User: Which surface of the target, Protein obstructor-E-like from Sternorrhyncha, does this nanobody cover?

Target sequence: MESDPWSLVMRANLQIASSGLSISVIPFNNPPCEFKYGIYAESSACSTNYIKCEEGYPYLQPCEPGLAYDDRVHKCNWPDELKDIGCNSEAIVGFKCPDSVDPHSVAAKFWPYPRFPVPGDRERLITCVDGHPRLISCGDGKLFDEASLTCLGPEDYTDKY

Starting nanobody: QVQLVESGGGLVQAGGSLRLSCAASGFTISTHFMWWYRQAPGKEREWVAAITPGGSRTWYADSVKGRFTISRDNAKNTVYLQMNSLKPEDTAVYYCNVMIPPNPSIILNYWGQGTQVTVSA

A model of the two together, with the target as the first chain:
């Protein structure tokens, strides 16, 4: 008869023994995790992090770059939508939107939502909405093209060094 | 090797105050949520307070809201429970707790030895 040296240490806080297909969400009620799974604010003020509960354990998770946690919708959101809890979009994004653009530039055709490159990151761009910077991902492997101010895919990409 | 050591308990008259300390060793509390629980004689252990790793948010059981304050000093690797306006109902052994998952499927609970708080009428 052999004792498993891990068995006493691995007797985790099991809330539900399997009894069939009706194993449902049972309130865990161990704050911050009211339930075993859920998303919660880590601060009453602006934060670029949130609490994610998995199996009743809280993990402190960062929002995607340029976002802050919005407890009203239980997801990360634009910092300019969160000014009431102290978010500063210019500080979070690291960019200050200009008041105007050169009317002869490519950027003029995107007004009033001008676009700007992110130094060192071609998978993202900055757009300005009502004077507030927002960090946008091109998505799907696309890269931001500074000449056209658009996200281009591999077959459309032209290296503009 | 993870250890939690509570201290600061004792006998106090109703309306008095006590400050409990929980000294942690074997891990760094700065990246962990921390909890206080208590257990009165003949009762089940009950949750009292919780705090985020950075101390930005705290939670309290309804029975202690407004009277107890959880705090942390990450540089000293220590968690505190300031207990004010103590009542005889607060008489219990108070425990510090941390949950550390070595992987996503296992949560290891660590408890201190507890410190006795006795509130006389």
């Amino acid at each position: 008869m052999e004792s498993d040296p891990w068995s006493l240490v691995m007797r985790a806080n099991l809330q539900i023994a399997s009894s069939g297909l009706s194993i449902s969400v049972i309130p865990f009620n161990n704050p911050p995790c009211e339930f075993k799974y859920g998303i919660y604010a880590e601060s009453s003020a602006c934060s670029t992090n949130y609490i994610k509960c998995e199996e009743g354990y809280p993990y402190l998770q960062p929002c995607e770059p340029g976002l802050a946690y919005d407890d009203r919708v239980h997801k990360c959101n634009w910092p300019d939508e969160l000014k009431d809890i102290g978010c500063n979009s210019e500080a979070i994004v690291g960019f200050k939107c200009p008041d105007s653009v050169d009317p002869h530039s490519v950027a003029a055709k995107f007004w009033p939502y001008p676009r700007f490159p992110v130094p060192g990151d071609r998978e993202r761009l900055i757009t300005c909405v009502d004077g507030h910077p927002r960090l946008i991902s091109c998505g799907d492997g696309k890269l931001f093209d500074e000449a056209s101010l658009t996200c281009l895919g591999p077959e459309d990409y032209t290296d503009k060094y | 090797q993870v250890q939690l050591v509570e201290s600061g308990g004792g006998l106090v008259q109703a309306g008095g105050s006590l400050r409990l300390s929980c000294a942690a060793s074997g891990f760094t509390i700065s990246t962990h949520f921390m909890w206080w629980y208590r257990q009165a004689p003949g009762k089940e252990r009950e949750w009292v307070a919780a705090i985020t790793p950075g101390g930005s948010r705290t939670w309290y059981a309804d029975s202690v809201k407004g009277r107890f304050t959880i705090s942390r000093d990450n540089a000293k690797n220590t968690v505190y429970l300031q207990m004010n306006s103590l009542k005889p109902e607060d008489t219990a052994v108070y425990y510090c707790n941390v949950m550390i998952p070595p992987n996503p499927s296992i949560i290891l609970n660590y408890w201190g030895q507890g410190t006795q708080v006795t509130v006389s009428a």

Model: It covers a patch of strands and loops. Binder F33, W35 and W59 lie against the surface formed by target P31, P32, I51 and P58, while CDR2 meets the loop around target E42 and CDR3 rests on target Y57. Numbering is sequential along each chain, with no antibody scheme. All structures and binding effects here are computed by a model, not measured.

User: How is binding affected in the first round, by P104→E and S105→E together?

Model: Positively, by prediction, and the pair enters the running best. Neither CDR3 residue has a steady target contact beforehand. Afterwards E104 still has none, but E105 forms a backbone-to-backbone hydrogen bond with target A12. The loop may settle better against the target, though neither substitution can be credited alone.

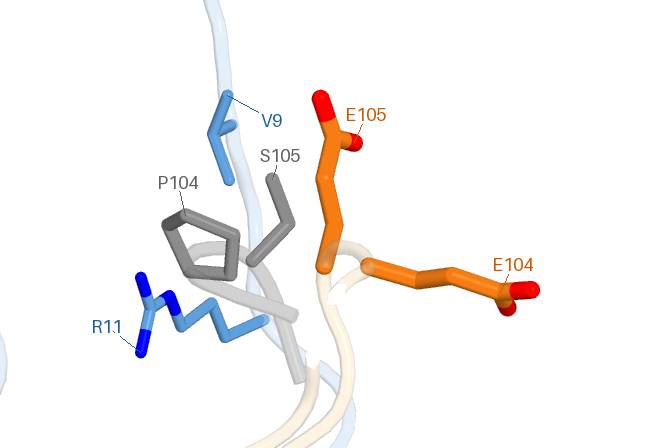
P104→E and S105→E near target V9 and R11, with the old binder laid onto the new pose, old side chains gray, new ones orange and target residues blue. Here and below, any dashes link polar atoms that lie close in one sampled model; the text counts only contacts that most of the models share.

User: Explain briefly how T52→G with N109→D changes binding.

Model: The pair severely erodes predicted binding and is discarded. T52 in CDR2 only grazes target E42 and I51. N109 in CDR3 hydrogen-bonds to target N13, lies against Q15 and pairs its backbone with L14 and I16. The variant has no reliable pose. Aspartate loses the amide's hydrogen-bond donor and glycine may loosen CDR2, so either could be responsible.

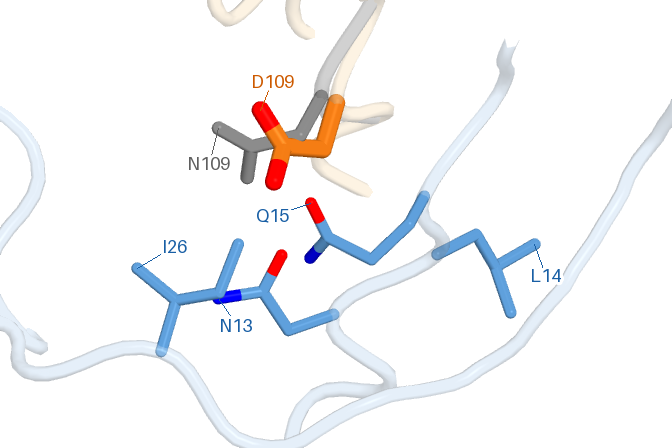
N109→D near target N13, L14, Q15 and I26, with the variant laid onto the earlier design's pose.

User: Can I107→T be regarded as beneficial for engaging the target?

Model: No, it is predicted to be highly detrimental. I107 in CDR3 presses against target R11 and Y57 while its backbone bonds to A12 and L14. With threonine, the model cannot place the binder with confidence. Threonine is also branched but smaller and polar, which suggests that isoleucine's hydrophobic bulk helps seat this stretch.

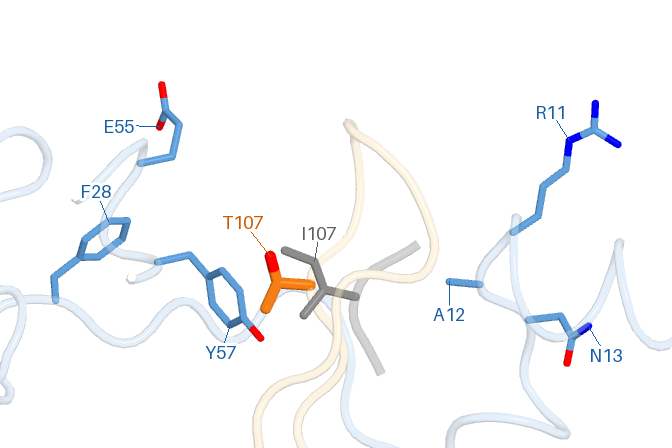
I107→T among target R11, A12, N13 and Y57.

User: Judge the T52→I variant: does binding drop?

Model: Yes, it drops in the prediction, so T52 stays. Isoleucine turns a faint touch on target E42 and I51 into real packing, but binder S56 loses its hydrogen bond to the E42 backbone. The extra bulk may nudge CDR2 out of position.

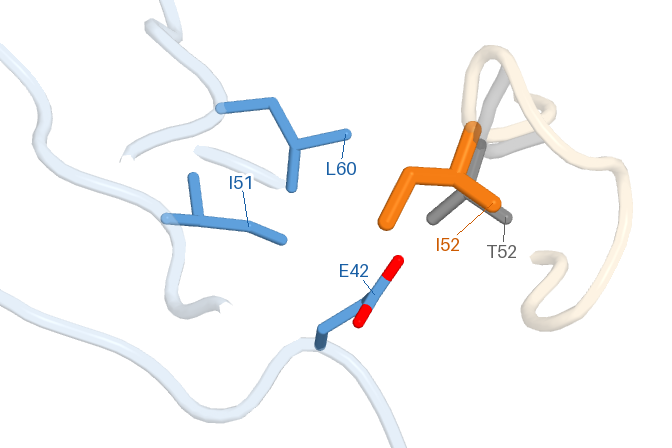
T52→I beside target E42, I51 and L60.

User: What does P101→I do to binding?

Model: Very little, according to the model, and it is not kept. P101 in CDR3 rests on target Y57, and isoleucine reaches Y59 as well. Binder R57 also gains contact with target S43, and binder I107 with target N13, yet the added packing brings no clear benefit.

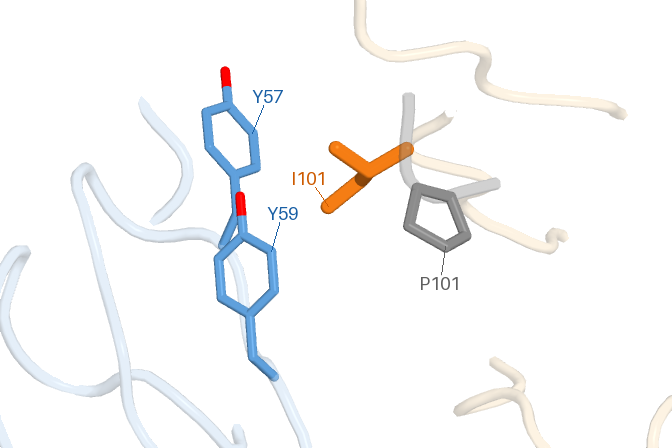
P101→I next to target Y57 and Y59.

User: How does S56→R change binding?

Model: It boosts predicted binding and joins the running best. In CDR2, serine hydrogen-bonds to the backbone of target E42. Arginine instead forms a salt bridge with E42, lies against S43, and hydrogen-bonds to S43 and the C46 backbone. Its reach, positive charge and multiple donors seem well matched to this acidic, polar loop.

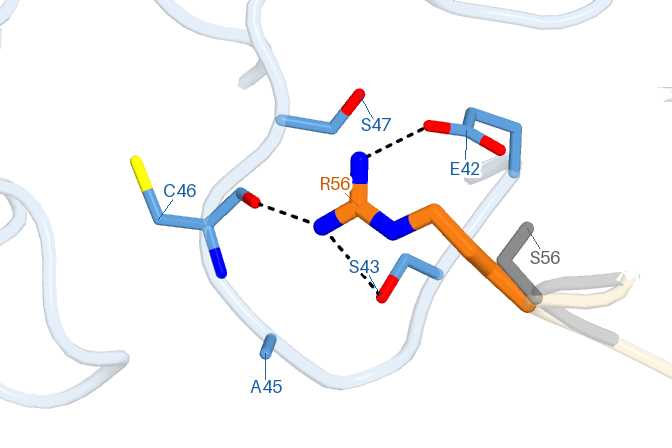
S56→R at the target loop containing E42, S43, C46 and S47.

User: Is E105→D beneficial?

Model: No, it is computed to be inconsequential, and E105 remains. Both residues make the same backbone bond with target A12, which is probably why shortening the acidic side chain matters so little.

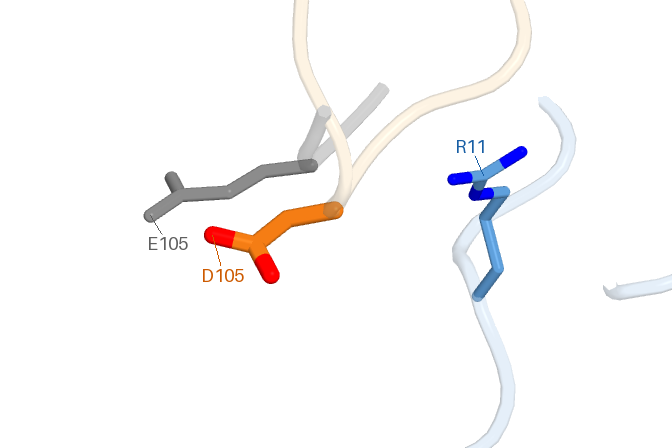
E105→D near target R11.

User: Does binding drop with P101→K?

Model: No, predicted binding climbs, and K101 enters the running best. Lysine keeps proline's contact with target Y57 and adds Y59. Binder R56 gains packing on target E42 and a hydrogen bond to S47. Binder I107 exchanges contact with target R11 for N13, and binder M99 loses its backbone hydrogen bond to target Y57.

Isoleucine reaches the same two tyrosines without benefit, so that packing alone does not explain the gain. Lysine's positive charge may suit the aromatic rings, but that is an inference.

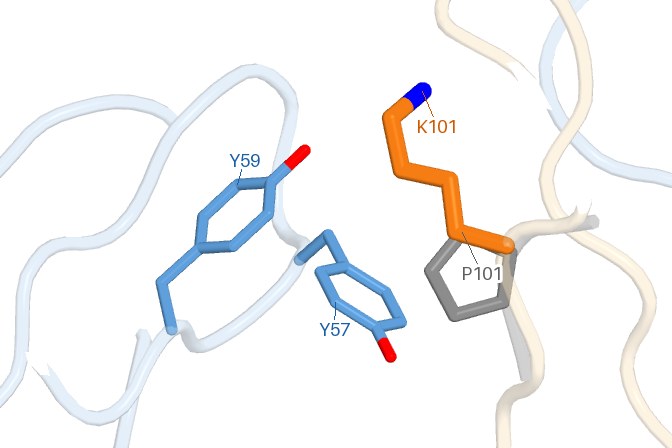
P101→K beside target Y57 and Y59.

User: How do W35→Q and T52→L together affect binding?

Model: Very negatively, the model predicts, and both are rejected. W35 hydrogen-bonds to the backbone of target P31 and lies against P32 and P58, while T52 only brushes target E42 and I51. No dependable pose emerges for the variant. Glutamine lacks a broad ring to cover the prolines, and leucine may disturb CDR2 as isoleucine seems to, but the two effects cannot be separated.

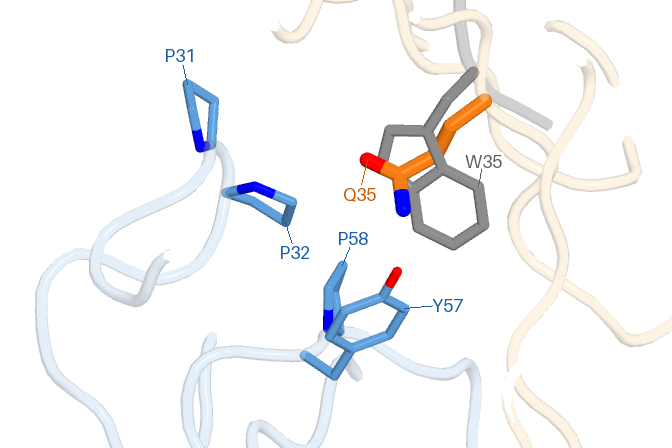
W35→Q near target P31, P32, Y57 and P58.

User: Describe briefly what F33→P does to binding.

Model: It sharply weakens predicted binding. F33 in CDR1 sits against target P32, I51 and P58, and with proline the binder finds no convincing placement. Proline probably covers too little of this hydrophobic patch and may also distort the backbone.

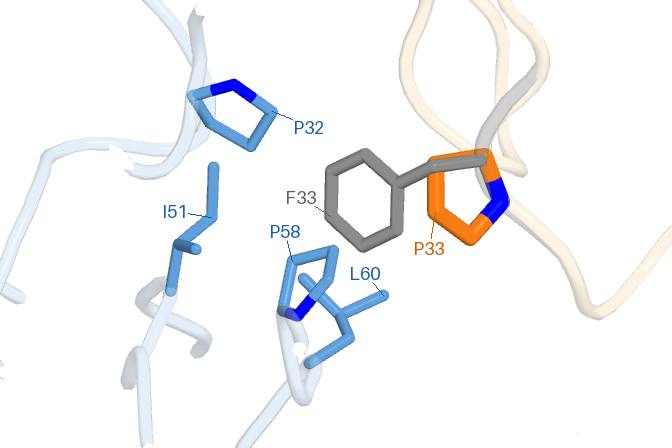
F33→P near target P32, I51, P58 and L60, with the variant laid onto the earlier design's pose.

User: Would R56→E count as beneficial?

Model: No, it is predicted to be detrimental, so R56 stays. Glutamate still touches target E42, but the salt bridge and the hydrogen bonds to S43, C46 and S47 disappear. The pose shifts, costing binder W35 its contact with target P32, binder W47 its contact with target N30, and binder I107 its backbone bond with target A12. Placing one acid beside another is likely unfavorable, which supports a role for arginine's charge.

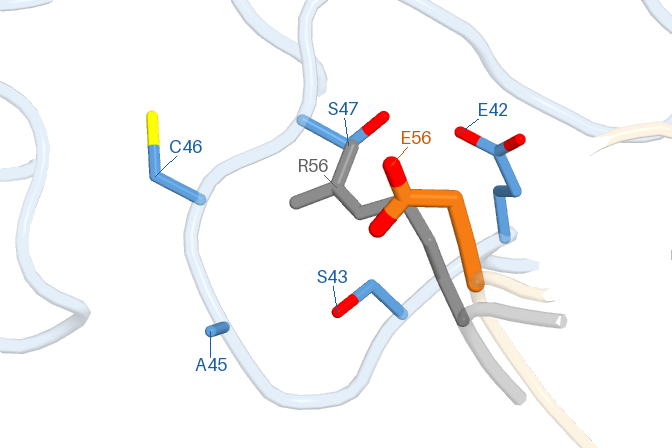
R56→E beside target E42, S43, C46 and S47.

User: Judge F33→W: does binding fall?

Model: Yes, it falls steeply in the model. Phenylalanine's packing on target P32, I51 and P58 gives way to no trustworthy pose at all. Being aromatic is apparently not enough, and the larger ring may not fit this space.

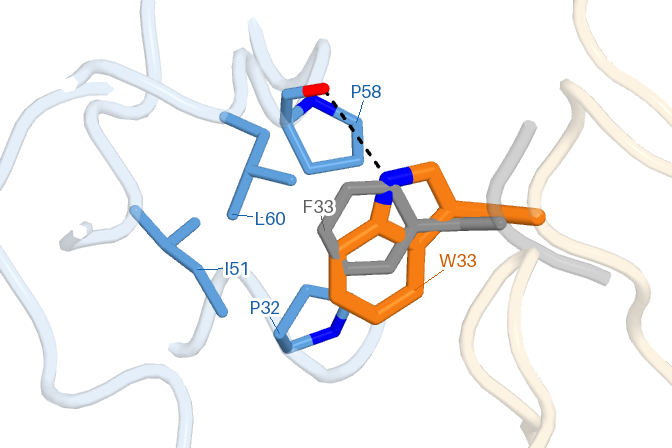
F33→W among target P32, I51, P58 and L60.

User: How is binding affected by I107→Y?

Model: Negatively, by a large predicted margin. Isoleucine lies against target N13 and Y57, with backbone bonds to A12 and L14. Tyrosine keeps Y57, touches E55 and hydrogen-bonds to the E54 backbone, but loses both original backbone bonds as the pose shifts. Binder W35 also loses contact with target P32, and binder R56 loses its packing on target E42 and its bond to S47. The ring seems too large to let CDR3 keep its place.

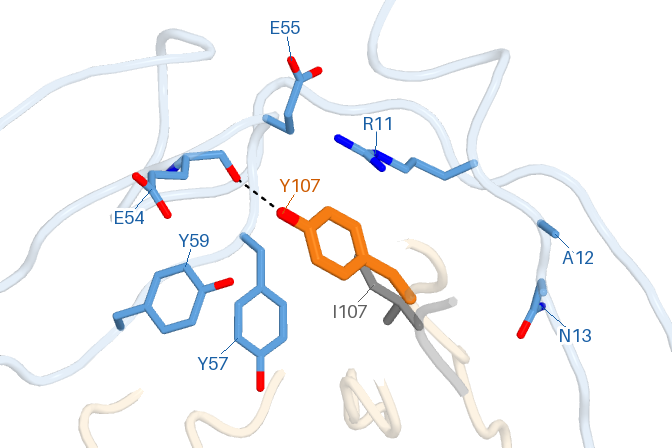
I107→Y among target A12, N13, E54, E55 and Y57.

User: Sum up how I100→E changes binding.

Model: It leaves predicted binding about as is, and I100 is retained. Either residue at this CDR3 position only skims target Y57, which may explain the tolerance. The pose does shift, and binder W35, R56 and I107 respectively lose packing on target P32, packing on E42 and the backbone bond with A12. The contacts do not explain why that costs so little.

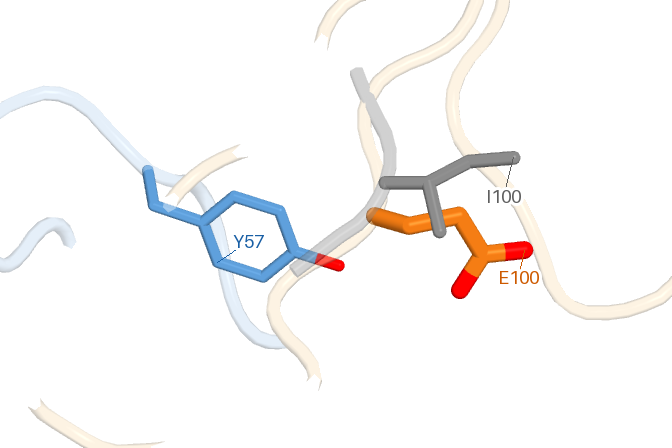
I100→E near target Y57.

User: Can F33→Q be considered beneficial?

Model: No, it is strongly detrimental in the prediction. Where phenylalanine nestles against target P32, I51 and P58, glutamine leaves the complex without a credible pose. A flexible polar amide is probably a poor partner for these nonpolar residues. Together with proline and tryptophan, it suggests that both shape and hydrophobicity matter here.

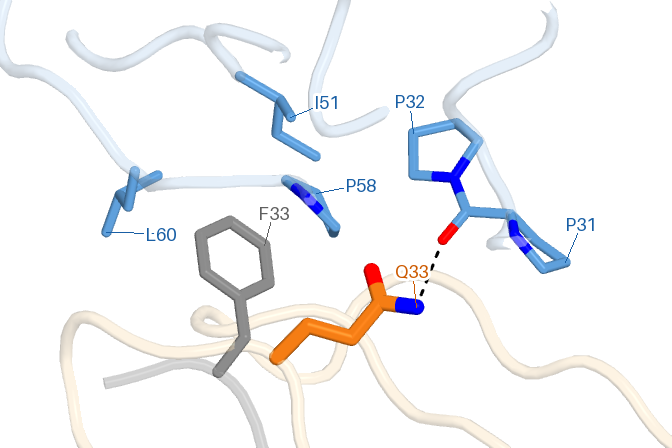
F33→Q near target P31, P32, I51 and P58.

User: Does binding drop with R57→P and I107→P combined?

Model: Yes, predicted binding plunges, and the running best is unchanged. Binder R57 in CDR2 hydrogen-bonds to the backbone of target A41 and lies along E42 and S43. Binder I107 bonds to the backbones of target A12 and L14 and touches N13 and Y57. The variant's placement is too uncertain to read. Proline lacks the backbone NH that position 107 likely needs for pairing, but losing R57 could also contribute.

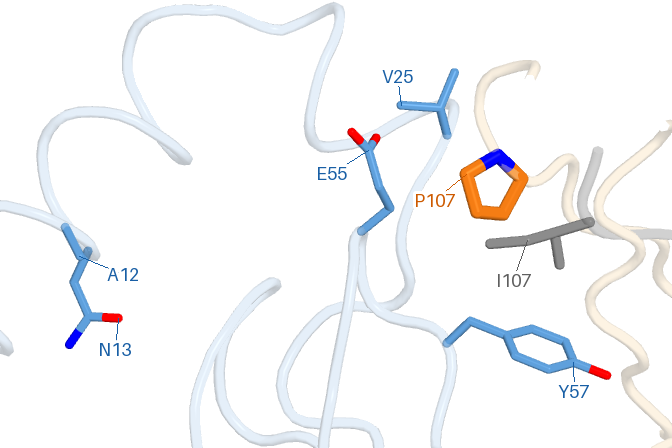
I107→P near target A12, N13, E55 and Y57.

User: Which design is best overall, and what does this target want from a binder?

Model: The best carries P104→E, S105→E, S56→R and P101→K. It is predicted to bind far better than the start, with moderate confidence in its modelled interface.

Best design: QVQLVESGGGLVQAGGSLRLSCAASGFTISTHFMWWYRQAPGKEREWVAAITPGGRRTWYADSVKGRFTISRDNAKNTVYLQMNSLKPEDTAVYYCNVMIKPNEEIILNYWGQGTQVTVSA

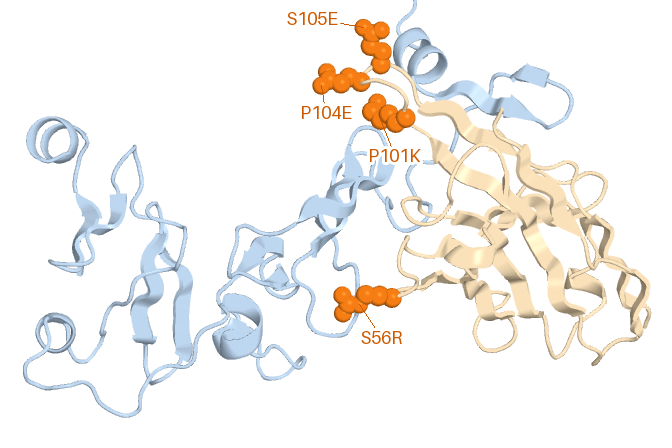
The whole final complex, with the target pale blue, the binder pale orange and side chains that differ from the start as orange spheres.

The predictions favor phenylalanine at binder position 33, against target P32, I51 and P58, with W35 and W59 helping to cover the proline-rich patch. They also favor isoleucine at 107, where CDR3 begins a strand-like run of backbone bonds to target A12, L14 and I16, continued by binder N109 and W111. The evidence for keeping W35, R57 and N109 is weaker, since each is changed only in a pair.

Around these anchors, the model prefers long, positive side chains: arginine at binder 56 for the target's E42 loop, and lysine at binder 101 against target Y57 and Y59. The glutamates at 104 and 105 are favored as a pair, with aspartate doing about as well at 105, and position 100 tolerates glutamate.

The predictions argue against an acid at 56, extra bulk at 52, and smaller, larger or polar replacements at 33 and 107, where fit appears to matter more than added contact.